# Side-chain requirements for a nanobody against a DUSAM domain

A binder at this largely helical site had to reconcile two kinds of chemistry. Aromatic and aliphatic side chains, which benefit from burial, lay among acidic and basic ones, which are costly to remove from water unless given a polar partner. The target was a DUSAM domain-containing protein from Archangiaceae, and the binder was a 122-residue nanobody. None of the designs was made or assayed; all structures and binding effects were computed.

Target sequence: MNEPHDWDKVLGLYARLERNEAIEPNADVHALCRRVARDVAISDDDAERALLTTQGTETLVREMRRRIFEGSRRLSRAFAESDRRKKSGDVAGAREVLEGVLAVEIVPLYRQHATTMLDYVDDPED

Starting nanobody: QVQLQESGGGSVQAGGSLKLSCAASGRIFSIDLMGWFRQAPGQDREFVATILEGGIADYADSVKGRFTISRDNAKNTGYLQMNSLKPEDTAVYYCAAIVTLRDGSGRSPAYWGQGTQVTVSS

In silico complex, binder last:
């Protein structure tokens, strides 16, 4: 069994909040929040400010979860639509779908994925 | 340099269950995102479910509550557990993945499997 990914750990914290349970403010939780905030393009200054209070920490966890979940959904839907257009011969439309992701997405991992998909949009399918 | 191979498709009666697998092989550092999509005859390819490396899953509304996506990172394999199957679920199911390659480039290209047929009879 592998150690849980940082994003899984944030989901665990979010699940506690949804059960109206407090997040214990300890060094491990703060270190996790700092790492994941960077992952989802929340500045170090904003993360540090949030971590000063219990309410700020809870808001930060909810925002990190929101960016993770919304970004995944956005990318997955664009992936499917881009593929559909490519297979129907509309390569320009497939490119437009992926460019649309980059126009709004701020999470670096999701931007990297969309960029990689754009690099391959002209390639033939096997 | 990555291949995705789906398995576990087949025919079942409505209300039945199937478990699909998607095994990734090749020069893989990590599988950043894995997903399932489906295409019925005469229809557009439709999003079914995705799962991130961190285990964050998302589902199409039409399958929520009936399908569960999971992954085993040690085996580079994803799974789609399909319960309470309906004739409307009949389709070719495709695995897709965004993969960080073990080639030092830092690039994470997308790959698609060739599909596995799922047929649900009334």
């Amino acid at each position: 069994m592998n150690e849980p990914h940082d994003w899984d750990k944030v989901l665990g914290l979010y699940a506690r909040l949804e059960r109206n349970e407090a997040i214990e403010p300890n060094a491990d939780v703060h270190a996790l929040c700092r790492r994941v905030a960077r992952d989802v393009a929340i500045s170090d200054d904003d993360a540090e400010r949030a971590l000063l209070t219990t309410q700020g920490t809870e808001t930060l966890v909810r925002e990190m979860r929101r960016r993770i979940f919304e970004g995944s959904r956005r990318l997955s839907r664009a992936f499917a639509e881009s593929d559909r257009r490519k297979k129907s011969g509309d390569v320009a439309g497939a490119r437009e779908v992926l460019e649309g992701v980059l126009a709004v997405e701020i999470v670096p991992l999701y931007r990297q994925h969309a960029t990689t998909m754009l690099d391959y949009v002209d390639d033939p399918e096997d | 340099q990555v291949q995705l191979q789906e398995s576990g498709g087949g025919s079942v009666q409505a209300g039945g269950s199937l478990k699909l697998s998607c095994a990734a092989s090749g020069r893989i550092f990590s599988i950043d995102l894995m997903g399932w999509f489906r295409q019925a005859p005469g229809q557009d390819r439709e999003f079914v479910a995705t799962i991130l490396e961190g285990g964050i899953a998302d589902y199409a509304d039409s399958v929520k509550g009936r399908f569960t996506i999971s992954r085993d990172n040690a085996k580079n394999t994803g799974y789609l557990q399909m319960n309470s199957l309906k004739p409307e679920d009949t389709a070719v199911y495709y695995c897709a993945a965004i993969v960080t390659l073990r080639d030092g480039s830092g690039r994470s290209p997308a790959y698609w499997g060739q599909g596995t047929q799922v047929t649900v009879s009334s």

Residues were numbered sequentially along each chain, without an antibody numbering scheme. Every replacement was made in the nanobody, and each design was compared with the best one so far, termed the reference. The starting nanobody was the first reference.

## 1. Asp58 to Asn

Asp58, in CDR2, lay against the target's Arg73 and formed a salt bridge with it. The binder with Asn here was predicted to underperform the reference by a wide margin. No reliable complex emerged. Asn keeps the shape of Asp but lacks its charge, so the salt bridge probably mattered in this setting.

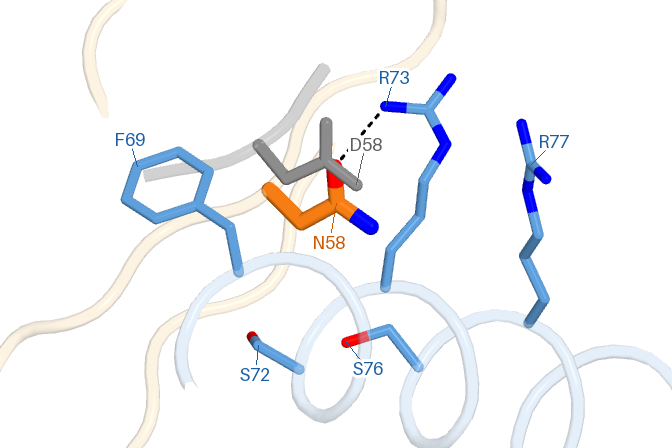
Asp58 to Asn near the target's Ser72, Arg73 and Ser76, with the old side chain gray, the new one orange and target residues blue. Dashes in these pictures mark polar contacts in a single prediction; the discussion ignores those that don't recur across predictions.

## 2. Ser108 to Ile

Ser108, in CDR3, only grazed the target's Gln112, His113 and Thr116. In the model, the Ile variant seemed to bind less strongly than the reference. Its placement was uncertain, but a branched hydrocarbon may have suited these polar neighbors less well than a small hydroxyl.

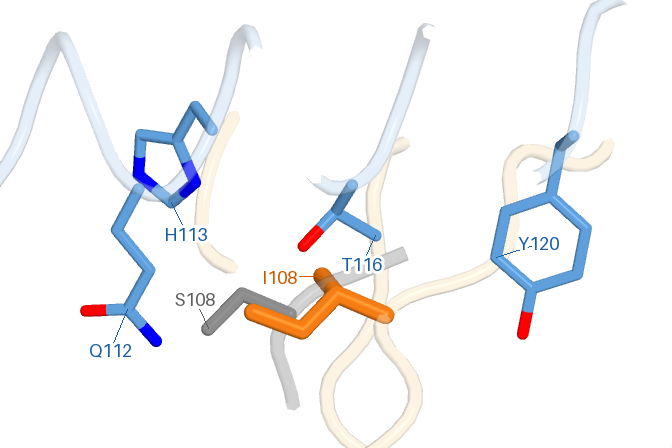
Ser108 to Ile beside the target's Gln112, His113 and Thr116.

## 3. Gly54 to Ala

Gly54, in CDR2, made marginal contact with the target's His5 and Asp8. Ala, applied to this binder, yielded a predicted looser binder. No dependable binding geometry was obtained, which left the cost of the added methyl group unexplained.

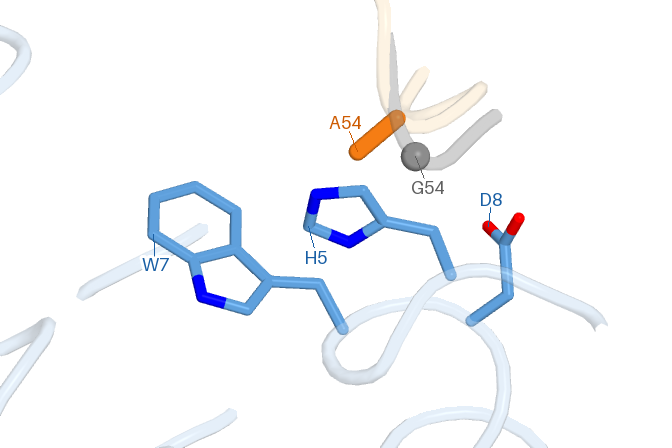
Gly54 to Ala near the target's His5, Trp7 and Asp8.

## 4. Gly55 to Glu and Ala96 to Met

Gly55, in CDR2, brushed the target's Asp8, while Ala96, in CDR3, rested on the target's Phe79. The binder with both replacements was predicted to outbind the reference, and it became the new reference.

The contacts did not explain the gain. Glu55 brought a like charge close to Asp8, Met96 had no persistent partner, and the binder's Phe37 left Phe79. Neither replacement could be credited separately.

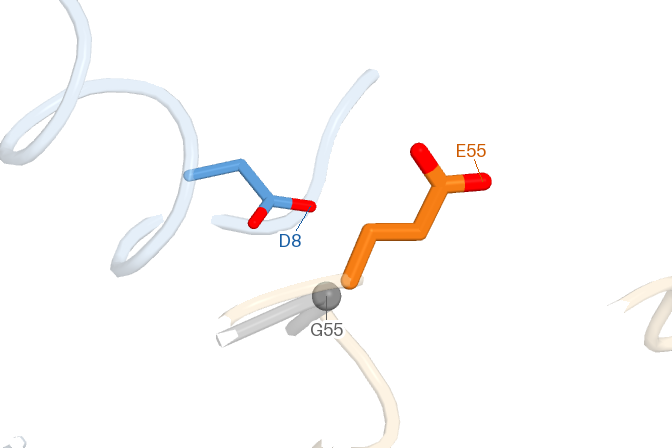
Gly55 to Glu beside the target's Asp8.

## 5. Ala110 to Leu

In the reference, Ala110 of CDR3 touched the target's Met117. The Leu variant appeared to bind more strongly in the model and was carried forward.

Leu110 reached the target's Phe79 and Tyr120, and probably buried aromatic surface that a methyl group could not cover. Among other adjustments, the binder's Phe37 returned to Phe79, its Leu33 took over from Asp32 against the target's His113, and its Asp58 gained a salt bridge to the target's Arg77.

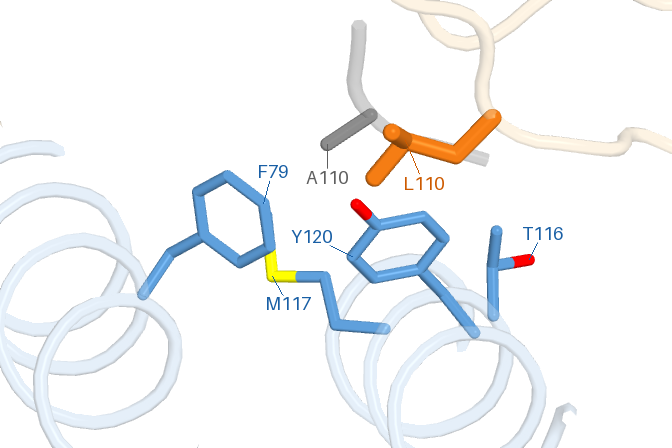
Ala110 to Leu among the target's Phe79, Met117 and Tyr120.

## 6. Ala57 to Pro and Asp58 to Leu

In CDR2, Ala57 skimmed the target's Phe69, and Asp58 paired with the target's Arg73 and Arg77. Together, Pro and Leu yielded a looser binder by prediction.

Pro57 remained peripheral, and Leu58 lay against Arg73 without any ionic pairing. The binder's Tyr59 backbone and Asp61 also lost their bonds to Arg77. These uncompensated losses may have been responsible, although an effect of proline on the loop could not be excluded.

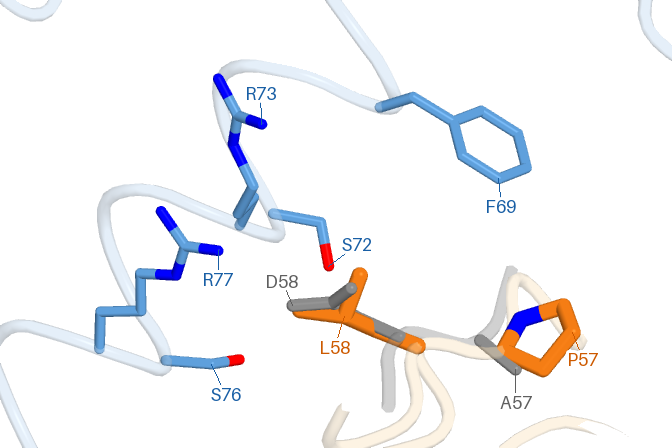
Asp58 to Leu and Ala57 to Pro near the target's Phe69, Arg73 and Arg77.

## 7. Asp32 to Asn and Thr50 to Ser

Asp32, in CDR1, lightly touched the target's His113, and Thr50, in CDR2, hydrogen-bonded to the target's Ser76. The binder with both replacements was predicted to fall far short of the reference.

Ser50 kept the hydrogen bond, and Asn32 settled against His113. Although CDR3 gained contacts, the binder's Leu33, Phe37 and Asp44 parted from the target's His113, Phe79 and Arg84, respectively. This rearrangement may have been costly, but it could not be traced to either replacement.

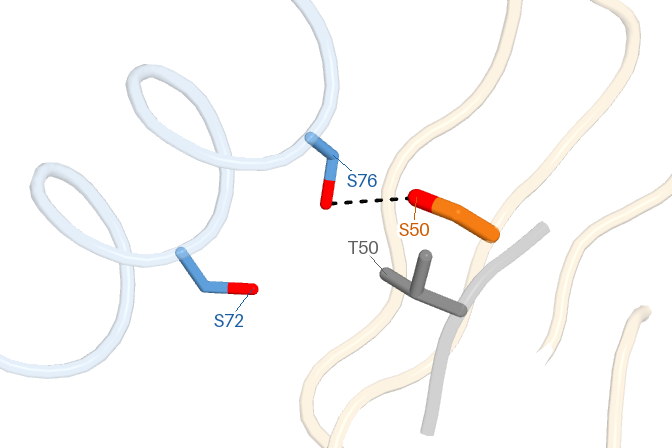
Thr50 to Ser near the target's Ser72 and Ser76.

## 8. Asp58 to Asn in the Leu110 background

This replacement recurred in a reference whose Asp58 formed salt bridges with the target's Arg73 and Arg77. It seemed from the computation that the Asn variant bound less strongly than the reference.

Asn58 still leaned on Arg73, but its salt bridges disappeared, as did the bonds from the binder's Tyr59 and Asp61 to Arg77. The amide apparently found no new interaction sufficient to repay the loss.

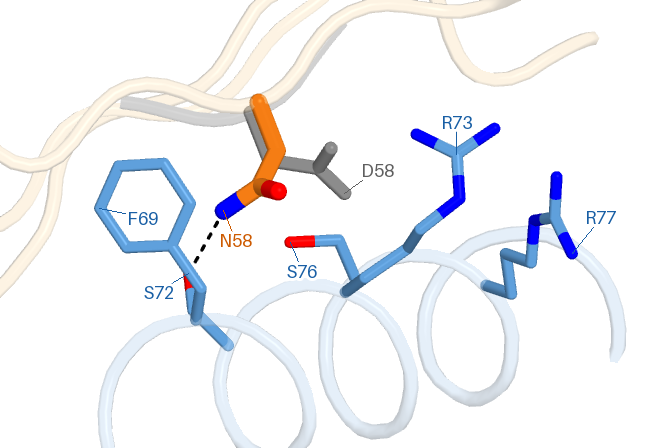
Asp58 to Asn near the target's Arg73, Ser76 and Arg77.

## 9. Asp58 to Tyr

The same aspartate, paired with the target's Arg73 and Arg77, was replaced by an aromatic residue. Tyr yielded a predicted tighter binder and was retained in the new reference.

Tyr58 spread across the target's Arg73, Ser76 and Arg77, and the binder's Glu53 met the target's Trp7. The salt bridges and the neighboring bonds to Arg77 were again lost, so the charge was dispensable. A broad ring, able to lie along arginine side chains, probably supplied enough packing to compensate.

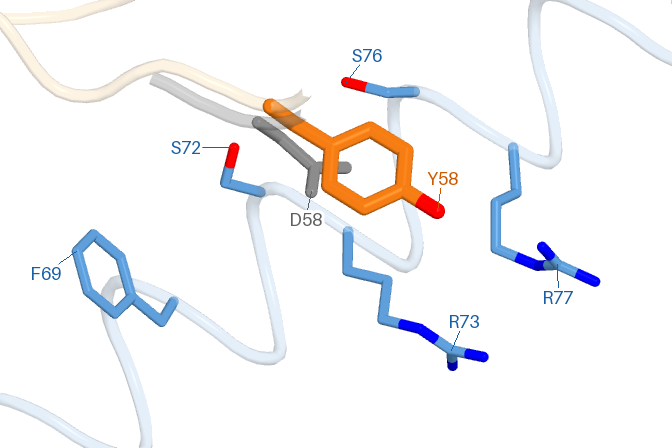
Asp58 to Tyr beside the target's Arg73, Ser76 and Arg77.

## 10. Thr50 to Ile and Gly54 to Phe

Thr50 hydrogen-bonded to the target's Ser76, while Gly54 sat at the fringe of the target's His5 and Asp8. The binder with Ile and Phe was predicted to underperform the reference severely.

Phe54 contacted the target's His5, Trp7, Ile68 and Tyr110, but Ile50 could not keep the hydrogen bond. The binder's Phe47, Glu53 and Ile56 also lost contact with the target's Ser76, Trp7 and Ile68, respectively. The ring may have displaced existing packing, though its effect was inseparable from that of the missing hydroxyl.

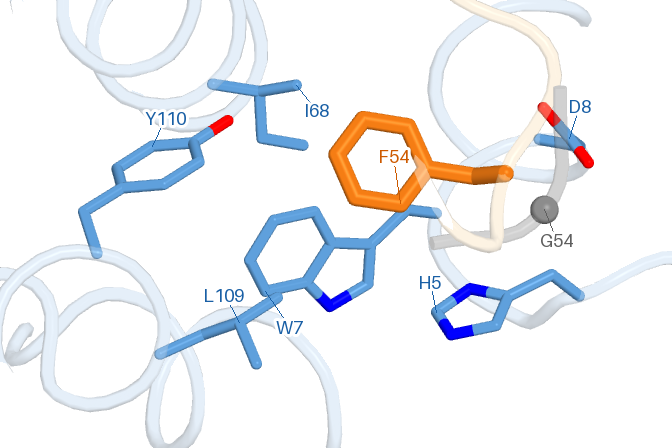
Gly54 to Phe among the target's His5, Trp7, Ile68 and Tyr110.

## 11. Asp32 to Lys

Asp32 had only slight contact with the target's His113. In the model, the Lys variant seemed to bind far less strongly than the reference.

Lys32 formed a salt bridge with the target's Asp119, but the nanobody shifted, and its Leu33, Asp44 and Glu53 left the target's His113, Arg84 and His5, respectively. The new ion pair was presumably worth less than the original arrangement.

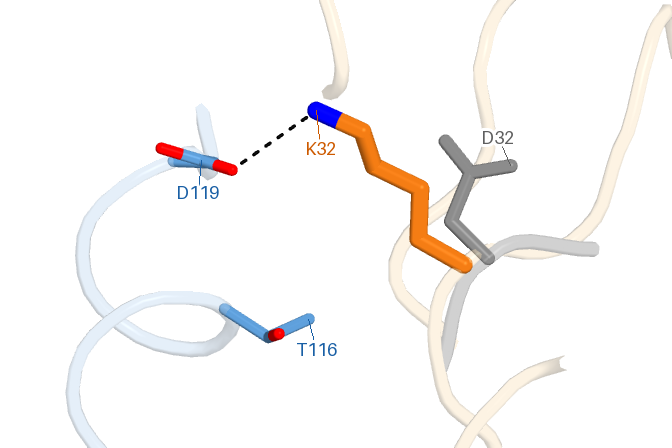
Asp32 to Lys near the target's Thr116 and Asp119, with the old binder laid onto the new pose.

## 12. Asp32 to Arg and Ile56 to Tyr

Asp32 bordered the target's His113, and Ile56, in CDR2, nestled among the target's Trp7, Leu11, Ile68 and Phe69. Arg and Tyr together yielded a much looser binder by prediction.

The complex could not be modeled with confidence. The charge reversal resembled that in design 11 and might have sufficed, although Tyr could also have crowded the hydrophobic patch.

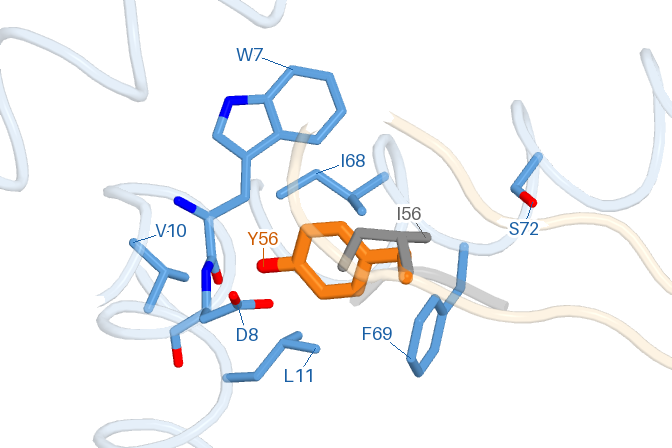
Ile56 to Tyr near the target's Trp7, Leu11, Ile68 and Phe69, with the variant laid onto the earlier design's pose.

## 13. Ile56 to Glu

Here Ile56 alone was replaced, within its cluster of the target's Trp7, Leu11, Ile68 and Phe69. The binder with Glu was predicted to trail the reference by a large margin.

Of those partners, Glu56 kept only Phe69. A carboxylate is expensive to desolvate against nonpolar side chains, and this, with the lost packing, probably accounted for the decline.

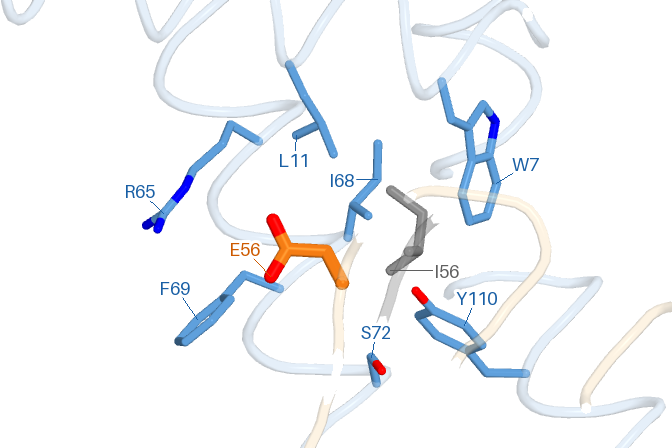
Ile56 to Glu among the target's Trp7, Leu11, Ile68 and Phe69.

## 14. Pro109 to Arg

The binder's Pro109, in CDR3, just reached the target's Thr116. The Arg variant appeared in the model to bind about as strongly as the reference, which was kept.

Arg109 was equally peripheral and probably remained solvated. The binder's Ser108 lost a backbone hydrogen bond to Thr116, perhaps offset by new contact between its Leu110 and the target's Met117.

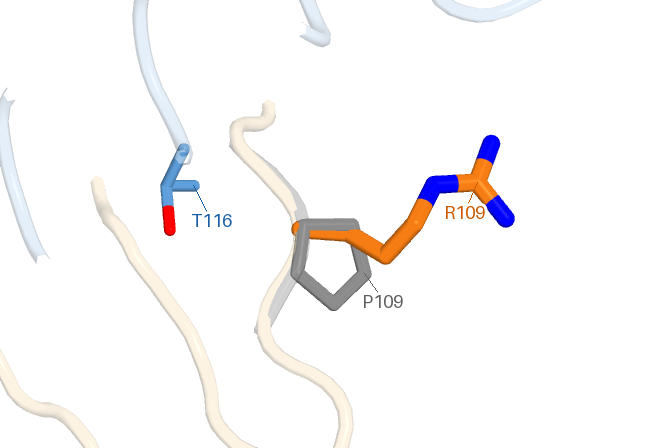
Pro109 to Arg beside the target's Thr116.

## 15. Gly54 to Arg

Gly54 lay at the edge of the target's His5 and Asp8. Arg at this position yielded a predicted binder much looser than the reference.

Arg54 made only glancing contact with those residues and formed no salt bridge with Asp8. The binder's Glu53 lost the target's Trp7 and Leu109, and its Leu33 left the target's His113. The long side chain apparently disturbed the interface without gaining a partner.

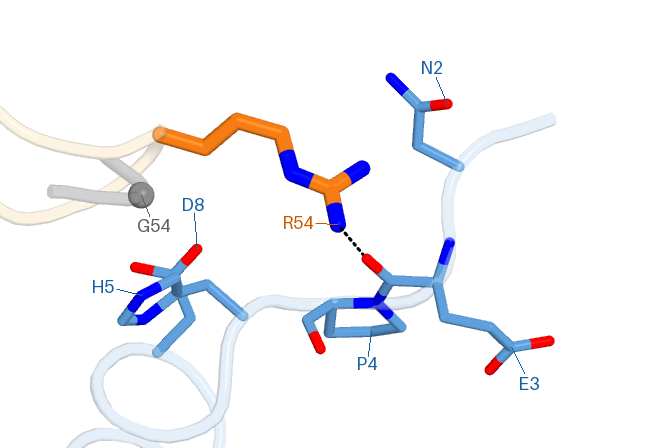
Gly54 to Arg near the target's His5 and Asp8.

## 16. Asp32 to Arg and Gly54 to Lys

Both original residues made faint contacts, Asp32 with the target's His113 and Gly54 with the target's His5 and Asp8. The binder with both replacements was predicted to underperform the reference greatly.

No trustworthy pose was found. The result agreed with designs 11 and 15, in which a long basic residue at either position alone had been unfavorable.

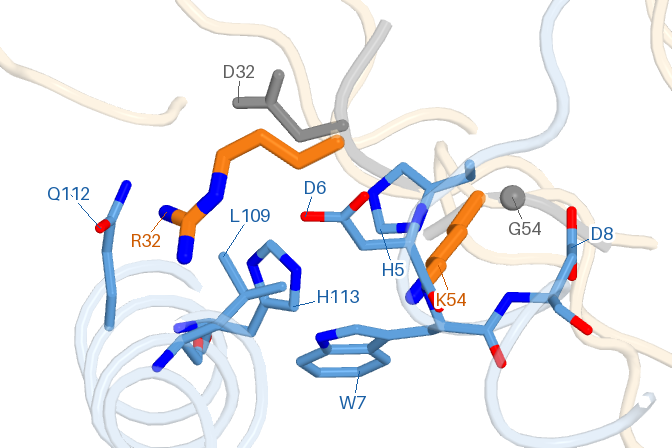
Asp32 to Arg and Gly54 to Lys near the target's His5, Asp8 and His113, with the variant laid onto the earlier design's pose.

## 17. Arg107 to Pro

Arg107, in CDR3, had no lasting contact with the target. The Pro variant seemed, by computation, to bind far less strongly than the reference.

Pro107 also lacked a partner, but the nanobody moved. Its Phe37 left the target's Phe79 and Ala80, and its Asp44 left the target's Arg84. Proline restricts the backbone and may have reshaped CDR3, with consequences for the framework contacts.

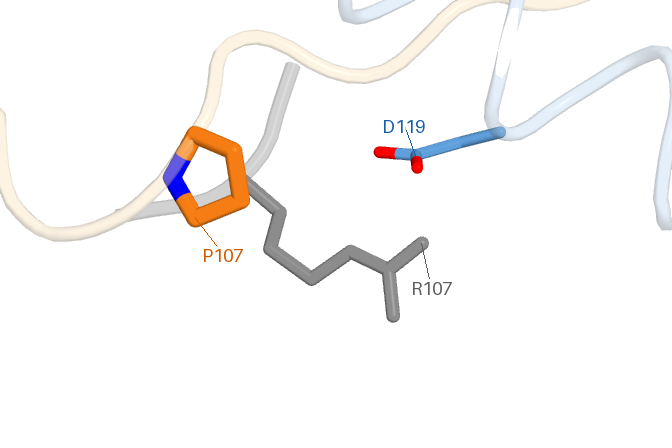
Arg107 to Pro, with the target's Asp119 shown.

## 18. Gly54 to Ala and Tyr58 to Asn

Gly54 skirted the target's His5 and Asp8, while Tyr58 covered the target's Arg73, Ser76 and Arg77. Ala and Asn together yielded a predicted tighter binder, which became the reference.

Ala54 packed against His5. Asn58 touched Ser76 and hydrogen-bonded to both the side chain and backbone of the target's Ser72. The binder's Arg45 and Ser108 gained hydrogen bonds to the target's Tyr120 and Gln112, respectively, although its Glu53 and Phe37 gave up some packing.

Ala54 and Asn58 had each been unfavorable alone in earlier backgrounds. Here CDR2 may have settled so that the amide could reach Ser72, a bond absent in design 8, but neither replacement could be credited individually.

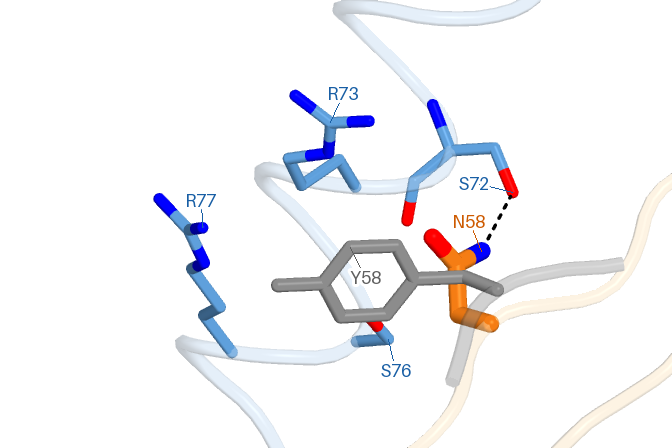
Tyr58 to Asn near the target's Ser72, Arg73, Ser76 and Arg77.

## The best design and the preferences of the site

Design 18 was the best overall, with a confidently modeled interface and predicted binding far stronger than that of the starting nanobody. It carried Gly54 to Ala, Gly55 to Glu, Asp58 to Asn, Ala96 to Met and Ala110 to Leu.

Final nanobody: QVQLQESGGGSVQAGGSLKLSCAASGRIFSIDLMGWFRQAPGQDREFVATILEAEIANYADSVKGRFTISRDNAKNTGYLQMNSLKPEDTAVYYCMAIVTLRDGSGRSPLYWGQGTQVTVSS

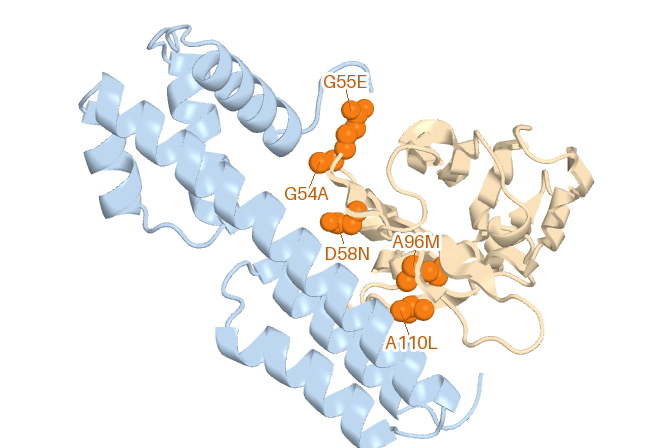
The final complex, with the target pale blue, the binder pale orange and the side chains that differ from the start shown as orange spheres.

The predictions favored nonpolar coverage of two target patches. The binder's Ile56 lay against Leu11, Ile68 and Phe69, with its Leu52 on the target's Trp7 and Tyr110. The binder's Phe37, Met96, Leu110 and Trp112 covered the patch formed by Phe79 and Tyr120, beside which its Leu33 and Ile98 met the target's His113. Single replacements most directly supported aliphatic side chains at binder positions 56 and 110.

Polar contacts complemented this packing, including the salt bridge from the binder's Arg45 to the target's Asp83 and the hydrogen bonds from its Ser108 to the target's Gln112 and Thr116. At binder position 58, the predictions favored a side chain that engaged the adjacent helix well: Tyr through packing or, in the final background with Ala54, Asn through hydrogen bonds to the target's Ser72. Glu55 was accommodated despite the target's nearby Asp8, and binder position 109 tolerated Arg.

The predictions favored keeping the binder's Asp32 and, less certainly, Thr50, which was never varied alone. They argued against a basic residue at binder position 32, a bulky one at 54, a carboxylate at 56, Pro at 107 and Ile at 108. A new contact was generally unrewarding when established ones were lost around it, and the value of a replacement could depend on the rest of the binder.